Redesigning a minibinder for a CARD domain-containing protein

Our target is a CARD domain-containing protein from the seahorse Hippocampus comes, and the binder is a minibinder of 77 residues.

The target sequence: LLDEELRRVSTDFAERVSAEVTNQLLSDLLGASLNEGERDAIIQGHVIQTHRARALIDTVRKKGPEASRIMIFHLERRDSTLHGHLGLPRIPTPQAAKIPQALKQETSLN

The starting binder sequence: SEREERIRREVYSSLSIAERPGLDDPEKLRRQIANAEAQDRRLAARLAAGEGNPEIYRRARREAQLLIDFYRRELAQ

Predicted complex (target, then binder):
Amino acid sequence: LLDEELRRVSTDFAERVSAEVTNQLLSDLLGASLNEGERDAIIQGHVIQTHRARALIDTVRKKGPEASRIMIFHLERRDSTLHGHLGLPRIPTPQAAKIPQALKQETSLN
Amino acid sequence: SEREERIRREVYSSLSIAERPGLDDPEKLRRQIANAEAQDRRLAARLAAGEGNPEIYRRARREAQLLIDFYRRELAQ
């Protein structure tokens, strides 16, 4: 479903995202969601910014819902105004989902 | 010509919302031309070095030339 959210917003994202945020997202996604070849194809294979941004969101969307989830998380961090404009959901920190049950019990005492 | 006008419309529609308002600013146009020319030189160097997928770089160079031609035409108005 989150890859479908990225499909829904892909044109609006590509028209609005800055080159700076695009580069930040590529760095954030490298290793976990994108390999170096994919990053290089996005950066070096497009000179026009909207084409580069389109390539980014399409590559992530096609890698599936988990990659899409990670991109949405980082977009909120890097450009919360654009994230809000696109109507994308808030994604909890991926590592927060691994909090041990005992630690969660201590937190809830407050 | 019709073909030139079609290409101009396609390039214009590919500009971001932030890029479109600067088309009446000659200093901004010159900066965009310089940026595209620098990118094209880097792509040429990558092709000469033989690293990576040459199809990607060749396509990007064609894109750079379309963009340079577009901005130069806007600057000449």
């Amino acid at each position: 479903l989150l890859d479908e959210e990225l499909r829904r917003v892909s044109t609006d994202f590509a028209e609005r995202v800055s080159a700076e945020v695009t580069n930040q997202l590529l760095s954030d996604l490298l290793g976990a969601s994108l390999n170096e070849g994919e990053r290089d194809a996005i950066i070096q294979g497009h000179v026009i910014q909207t084409h580069r941004a389109r390539a980014l969101i399409d590559t992530v969307r096609k890698k599936g819902p988990e990659a899409s989830r990670i991109m949405i998380f980082h977009l909120e961090r890097r450009d919360s105004t654009l994230h809000g404009h696109l109507g994308l959901p808030r994604i909890p920190t991926p590592q927060a989902a691994k909090i041990p049950q005992a630690l969660k019990q201590e937190t809830s005492l407050n | 010509s019709e073909r030139e006008e079609r290409i101009r419309r396609e390039v214009y529609s590919s500009l971001s919302i932030a890029e479109r308002p600067g088309l009446d600013d000659p200093e901004k146009l010159r900066r965009q031309i310089a940026n595209a020319e620098a990118q094209d030189r880097r792509l040429a160097a990558r092709l000469a070095a033989g690293e990576g997928n040459p199809e990607i770089y060749r396509r990007a160079r064609r894109e750079a030339q379309l963009l340079i031609d577009f901005y130069r035409r806007e600057l000449a108005q």

Everything I say about structure or binding here comes from computation; none of it has been measured in a laboratory.

We begin with the starting design as the reference, and the first design carries two substitutions, S16→T and I17→L. The pair is predicted to boost affinity for the target by a large margin, so it becomes the new reference. Both positions sit in the loop after helix 1. S16 only grazes the target's E15 and T50, whereas T16 rests against E15, Q49 and T50. At 17, the backbone hydrogen bond with the target's E15 survives, and the side chain now lies against R16 alone, where isoleucine touched both E15 and R16. Threonine's extra methyl group probably helps it fill space, but the two changes came together, so neither can claim the gain.

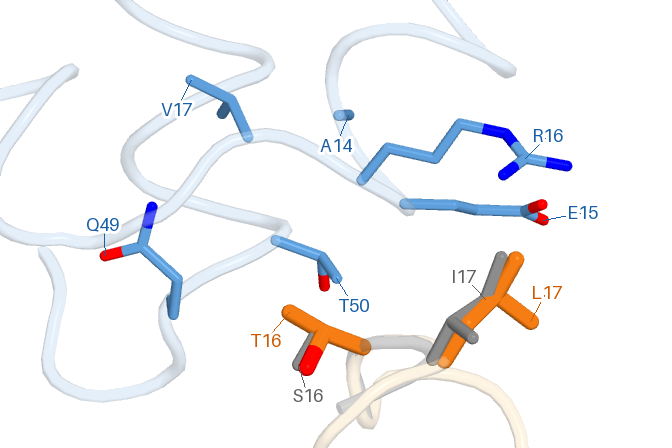
Close-up of S16→T and I17→L, with the old side chains in gray, the new ones in orange and the target's A14, E15, R16, V17, Q49 and T50 in blue. These views use one predicted model apiece and draw its polar contacts as dashes; a bond that most other predictions lack is treated as absent in the text.

The next design makes T16→H and E63→H. With the reference as the baseline, this pair is predicted to lower affinity severely, and the reference stays. In the reference, T16 touches the target's E15, Q49 and T50. E63, on helix 3, does much more: its side chain hydrogen-bonds to the backbone of V47 and I48 and to H51, and it also lies against I48 and H51. Neither histidine is placed reliably by the model, so we can't read new contacts. Losing glutamate's negative charge beside H51 may well hurt, though the two substitutions can't be separated.

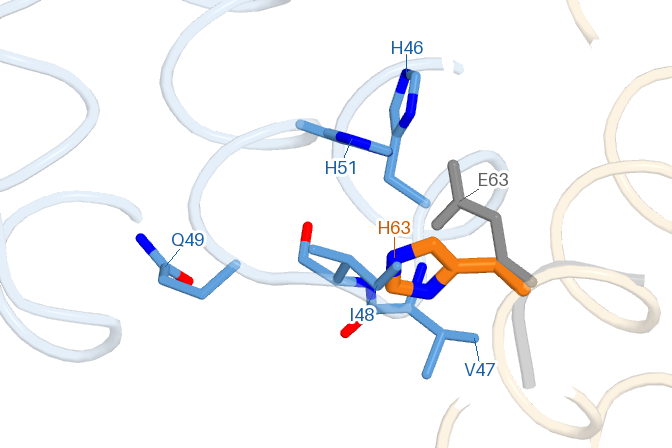
Close-up of E63→H, laid onto the earlier design's pose, with the target's H46, V47, I48, Q49 and H51.

Now a single change in the loop, L17→E. Introducing it into the binder is predicted to lower affinity for the target greatly, so we don't carry it forward. L17 offers a nonpolar side chain to the target's R16 and a backbone hydrogen bond to E15. E17 does form a salt bridge with R16, which sounds attractive, but the backbone bond to E15 is gone, and T16 no longer rests against T50. My inference is that a negative charge next to the target's own E15 is unwelcome, and one salt bridge doesn't make up for it.

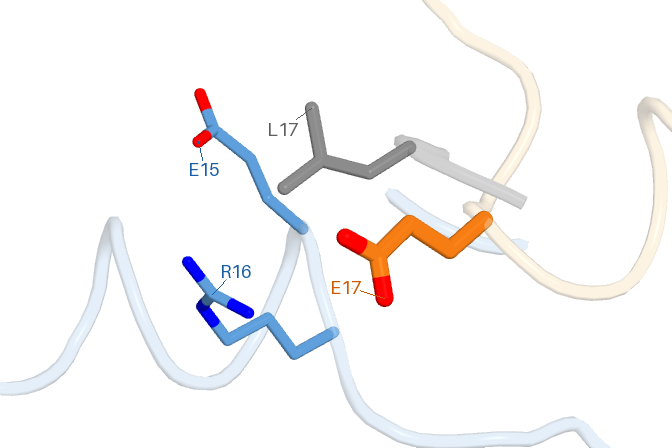
Close-up of L17→E, with the target's E15 and R16.

We move to helix 3 for A64→I. Relative to the reference, this substitution is predicted to weaken the association with the target drastically, and the reference is unchanged. A64 is a small side chain sitting against the target's V47. Isoleucine is just as nonpolar, so polarity isn't the obvious problem. It is much bulkier, though, and the model finds no dependable position for it. The likely reading is that there is too little room here for a larger side chain.

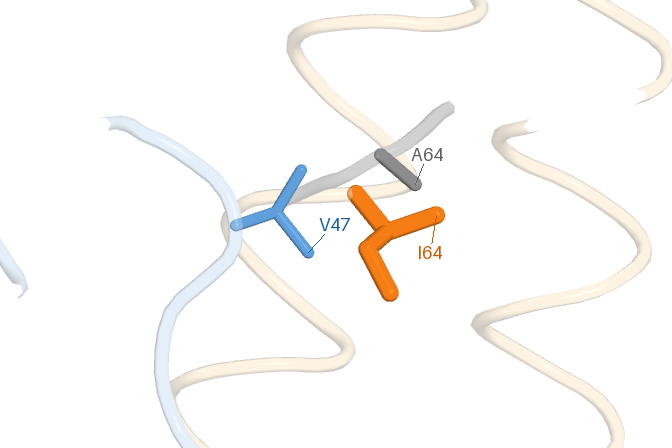
Close-up of A64→I, with the target's V47.

Back on helix 1, the next design has S14→A. This substitution is expected to raise affinity for the target, a clear gain though not described as a large one, and it becomes the new reference. S14's backbone hydrogen-bonds to the target's T50, and A14's backbone does the same, so the direct contact is kept. The new contacts appear elsewhere: R46 forms a salt bridge with the target's D40, and Y57 hydrogen-bonds to that same residue. Those charged and polar contacts plausibly contribute to the gain, but the contacts don't show how a change at 14 brings them about.

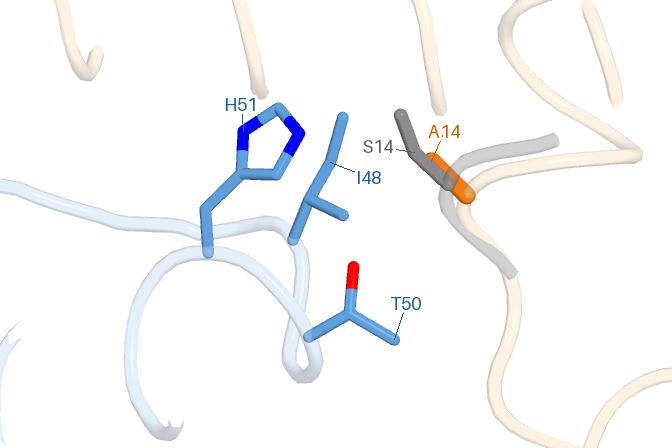
Close-up of S14→A, with the target's I48, T50 and H51.

The following design combines S13→R on helix 1 with A60→G on helix 3. The pair is predicted to compromise affinity for the target heavily, and the reference holds. Residue 13 has no steady contact with the target either way. A60 sits against the target's G45; glycine, with no side chain beyond hydrogen, only skims Q44, G45, H46 and V47. I56 and E63 pick up some new contacts, yet A14 loses its backbone bond to T50, and T16 loses E15 and Q49. The missing methyl group may matter, but the arginine came along too, so the blame can't be assigned.

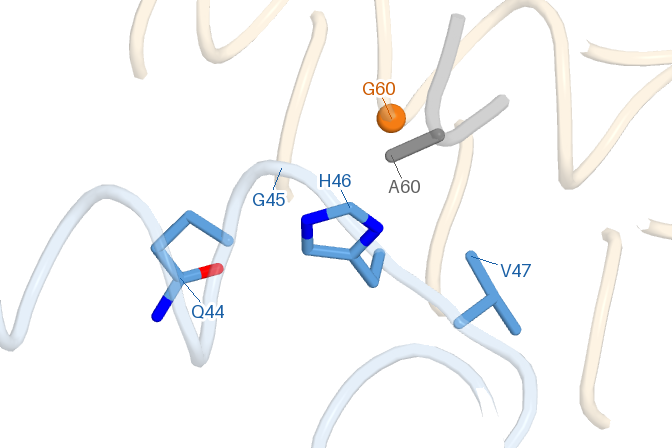
Close-up of A60→G, with the target's Q44, G45, H46 and V47.

Here is a substitution away from the interface, K28→Q on helix 2. With the reference as the baseline, it is predicted to lower affinity for the target by a wide margin, so we leave it behind. Neither lysine nor glutamine holds a steady target contact. What changes is at a distance: R46 loses its salt bridge with the target's D40, and Y57 loses its hydrogen bond there, while L67 gains contact with I48. The substitution removes a positive charge, which may be relevant, but the contacts alone don't explain why position 28 should have this reach.

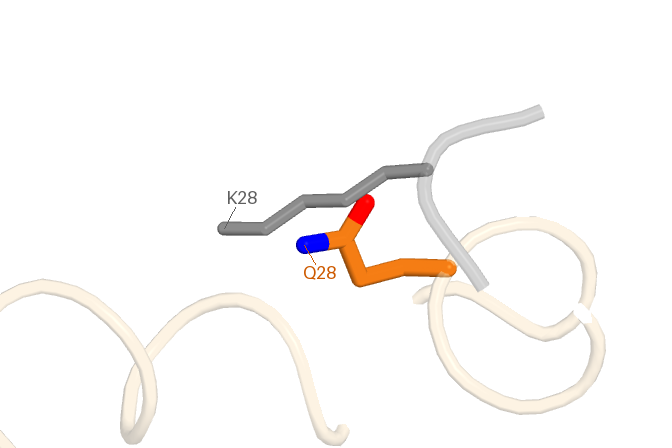
Close-up of K28→Q, with no target residue close enough to be drawn.

Two more substitutions outside the contact area come next, E2→D on helix 1 and R31→Q on helix 2. Introducing them together is predicted to lower the binder's affinity for the target, a plain drop rather than a drastic one, and the reference remains. E2→D keeps the negative charge and shortens the side chain; R31→Q gives up a positive charge. Neither position has a steady target contact before or after, and no other contact is seen to change. So the contacts leave this result unexplained, and the two changes can't be told apart from this design.

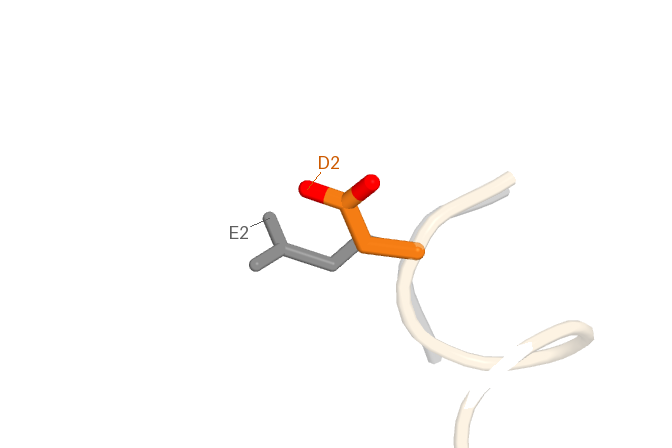
Close-up of E2→D, with no target residue close enough to be drawn.

The next pair is L15→N in the loop and Y57→H on helix 3. Relative to the reference, it is predicted to weaken the association with the target sharply, and we keep the reference. L15 makes only a passing contact with the target's T50. Y57 is busier, hydrogen-bonding to D40 and lying against Q44. Neither new side chain is modelled with confidence. Histidine is aromatic but smaller than tyrosine, so it may not cover the same ground, though the asparagine could also be responsible.

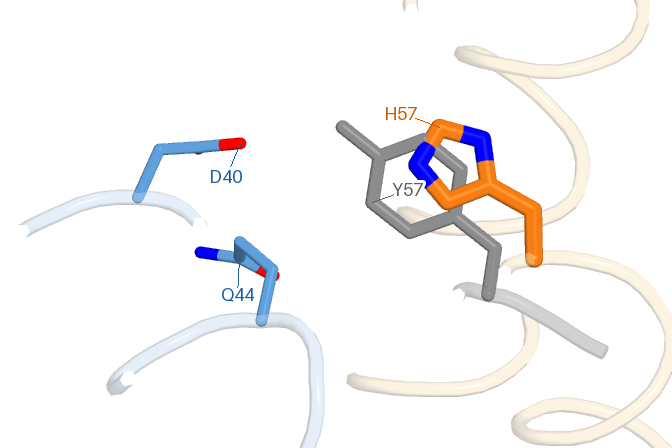
Close-up of Y57→H, laid onto the earlier design's pose, with the target's D40 and Q44.

Staying on helix 3, we try I56→K alone. This substitution is expected to lower affinity for the target by a large amount, and it isn't carried forward. I56 has only light contact with the target's A41 and G45, so you might think it dispensable. The model cannot place the lysine reliably. A plausible reason is that a charged side chain is a poor match for the small, nonpolar surface that A41 and G45 provide.

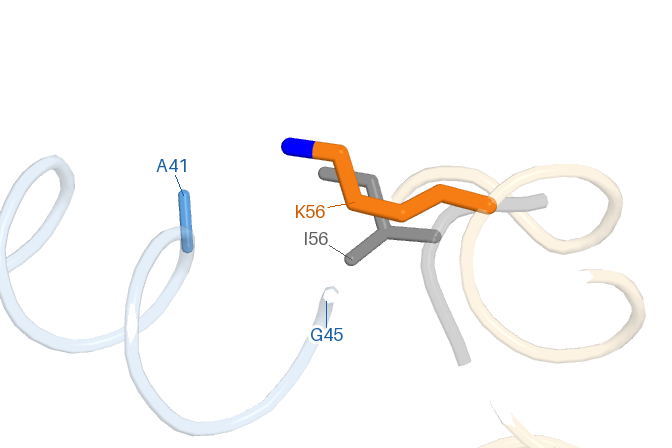
Close-up of I56→K, with the target's A41 and G45.

Next come two glutamate-to-glutamine changes, E19→Q in the loop and E63→Q on helix 3. Together they are predicted to compromise affinity for the target badly, and the reference stands. E19 just brushes the target's Q49. E63 is the one hydrogen-bonding through its side chain to the backbone of V47 and I48 and to H51. Glutamine is nearly the same size and can still hydrogen-bond, but it carries no charge. That points to the negative charge as something useful, with the caution that two glutamates changed at once and neither glutamine has a trustworthy placement.

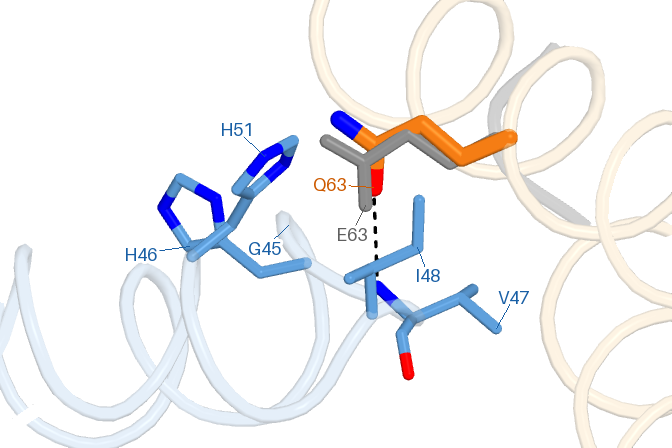
Close-up of E63→Q, with the target's G45, H46, V47, I48 and H51.

We return to the loop with L17→M. With the reference as the baseline, this is predicted to lower affinity for the target, again a plain loss, so leucine stays. Methionine keeps the backbone hydrogen bond with the target's E15, and its side chain lies against both E15 and R16, where leucine touches R16 only. On paper that is slightly more contact, not less. The contacts don't explain the loss, and they remind us that counting neighbors isn't enough.

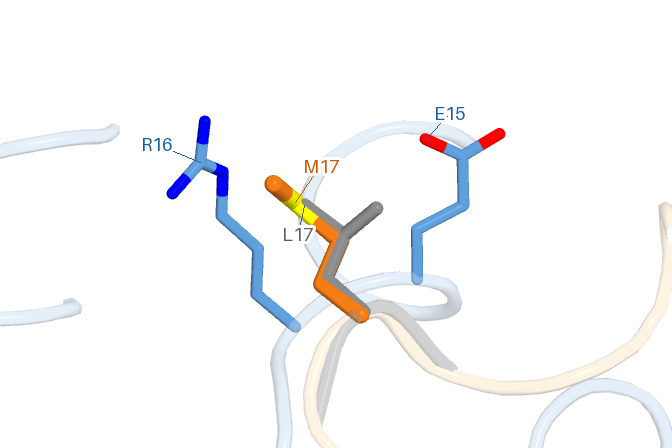
Close-up of L17→M, with the target's E15 and R16.

The next design puts I56→K together with A60→G on helix 3. Introducing both is predicted to lower the binder's affinity for the target greatly, and the reference is kept. I56 lightly touches A41 and G45 of the target, and A60 sits against G45, so both changes face the same small patch. Neither replacement is confidently placed. The lysine alone already gave a large predicted loss, plausibly because of its charge, so this design tells us little about what the glycine adds.

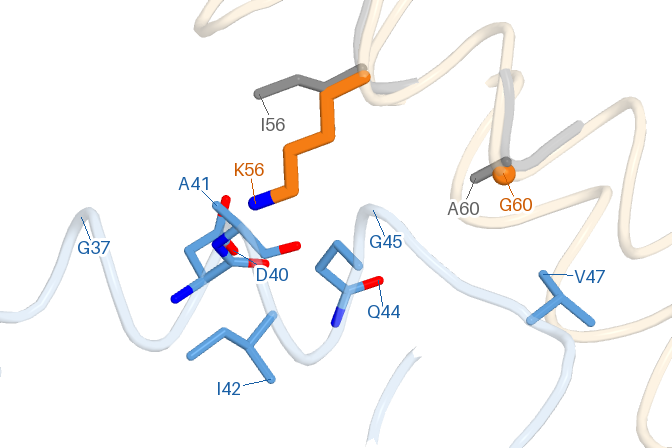
Close-up of I56→K and A60→G, laid onto the earlier design's pose, with the target's G37, D40, A41, I42, Q44, G45 and V47.

Now Y57→K and A64→S, also on helix 3. Relative to the reference, the pair is predicted to weaken the association with the target severely, and it is set aside. Y57 hydrogen-bonds to the target's D40 and rests against Q44; A64 sits against V47. Lysine could in principle attract the negatively charged D40, but it lacks tyrosine's aromatic ring, and the model gives neither new side chain a dependable position. Serine also brings polarity next to a valine. Either change might be at fault.

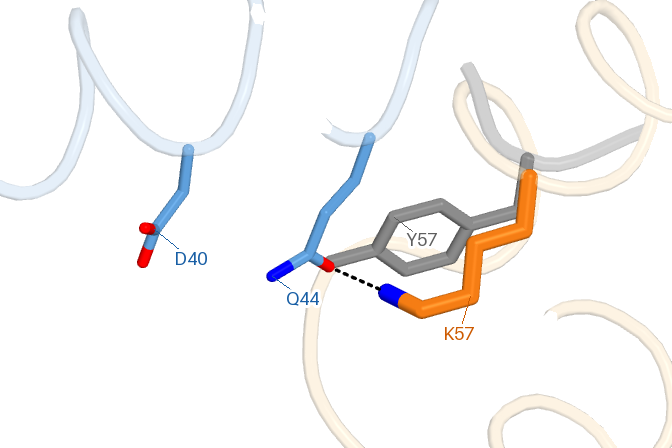
Close-up of Y57→K, with the target's D40 and Q44.

Position 64 comes up again, this time with A64→T by itself. The substitution is expected to lower affinity for the target by a large margin, so alanine remains in the reference. A64 lies against the target's V47, and the threonine has no reliable modelled position there. Threonine is both larger and more polar than alanine, and given that the nonpolar isoleucine also fared very badly, size is the reason that fits both.

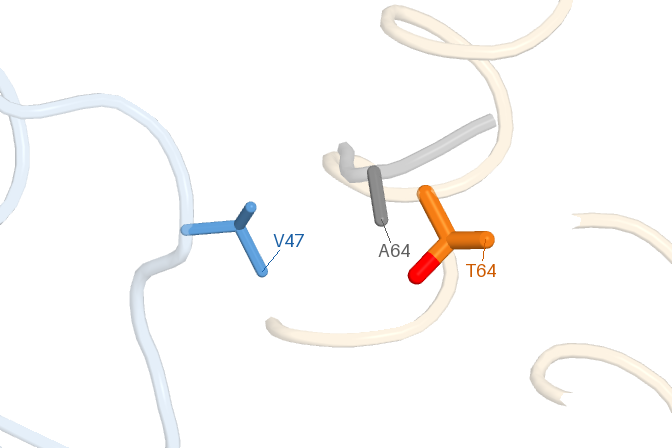
Close-up of A64→T, with the target's V47.

We now see R31→Q on its own. It is predicted to compromise affinity for the target, a plain loss, and the reference doesn't change. So this substitution is enough by itself to give a drop like the one seen when it was paired with E2→D. Residue 31 still has no steady target contact. Elsewhere, L67 gains contact with the target's I48, while Q39 loses its hydrogen bond to R52. That lost bond may contribute, but how a change at 31 causes it isn't visible.

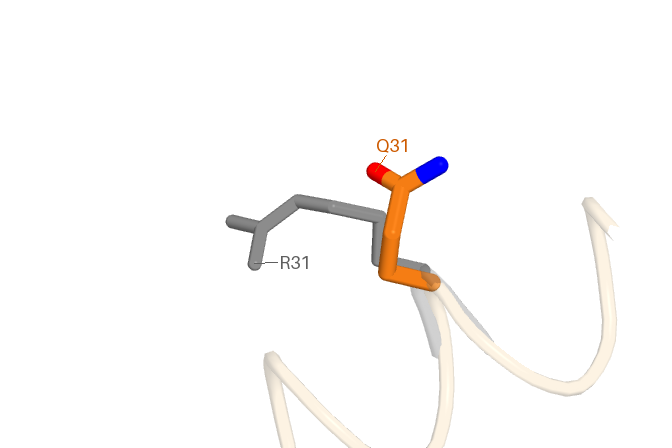
Close-up of R31→Q, with no target residue close enough to be drawn.

Position 56 returns with I56→W. With the reference as the baseline, tryptophan is predicted to lower affinity for the target drastically, and isoleucine stays. I56 makes light contact with the target's A41 and G45, and the tryptophan isn't placed with any confidence. Unlike lysine it is uncharged, so charge can't be the issue this time. Its bulk probably is: a large aromatic side chain may not fit where isoleucine only grazes the surface.

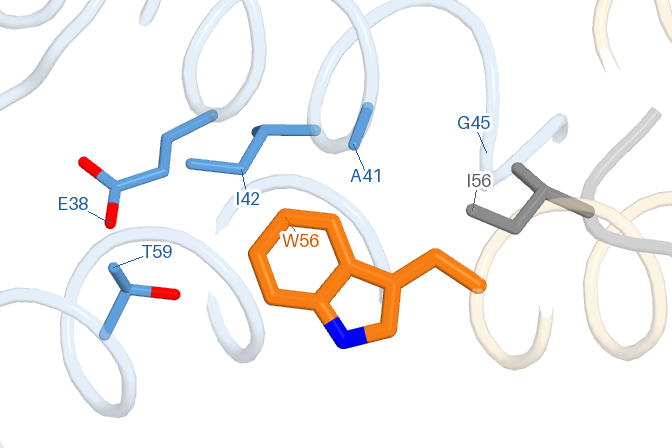
Close-up of I56→W, with the target's E38, A41, I42, G45 and T59.

The next design joins R46→S on helix 2 with A60→P on helix 3. Introducing the pair is predicted to lower the binder's affinity for the target greatly, and the reference is retained. R46 forms the salt bridge with the target's D40 and also lies against Q44; serine is short and uncharged, so it can't replace that charge pairing. A60 sits against G45, and proline tends to disrupt a helix. Both are reasonable suspects, neither residue is reliably modelled, and the design doesn't separate them.

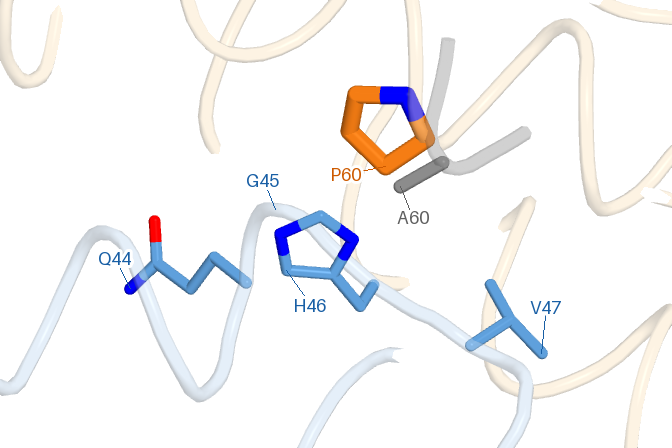
Close-up of A60→P, with the target's Q44, G45, H46 and V47.

That was the last design, and the best overall is the reference we still hold: the starting binder with S14→A, S16→T and I17→L. It is predicted to bind far better than the start, and its modelled interface is a confident one.

The best binder sequence: SEREERIRREVYSALTLAERPGLDDPEKLRRQIANAEAQDRRLAARLAAGEGNPEIYRRARREAQLLIDFYRRELAQ

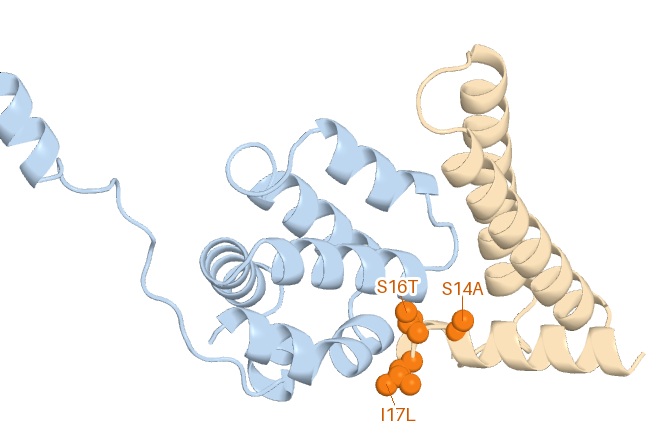
The whole final complex, with the target in pale blue, the binder in pale orange and the side chains that differ from the start as orange spheres.

So what does this target want from a binder? The predictions favor a loop that carries threonine at 16 and leucine at 17, against the target's E15, R16, Q49 and T50. At 17, glutamate and methionine both lose ground, so keep leucine, and avoid a negative charge there. At 14, alanine is favored over serine, with the backbone bond to T50 intact.

On helix 3, the advice is to keep side chains modest. Position 64 wants alanine against V47, since isoleucine and threonine each fail badly in the predictions. Position 56 wants isoleucine, and neither a charged lysine nor a bulky tryptophan. Alanine at 60 also looks preferable to glycine or proline, but those were only tried alongside other changes.

The polar anchors are E63, reaching V47, I48 and H51, and the pair R46 and Y57, both meeting D40. The predictions favor a negative charge at 63, a positive one at 46 and a tyrosine at 57, with the same caution, because every replacement there came with a partner. Finally, don't treat residues outside the interface as free to change: swapping K28 or R31 for glutamine is predicted to cost affinity, even though neither touches the target steadily.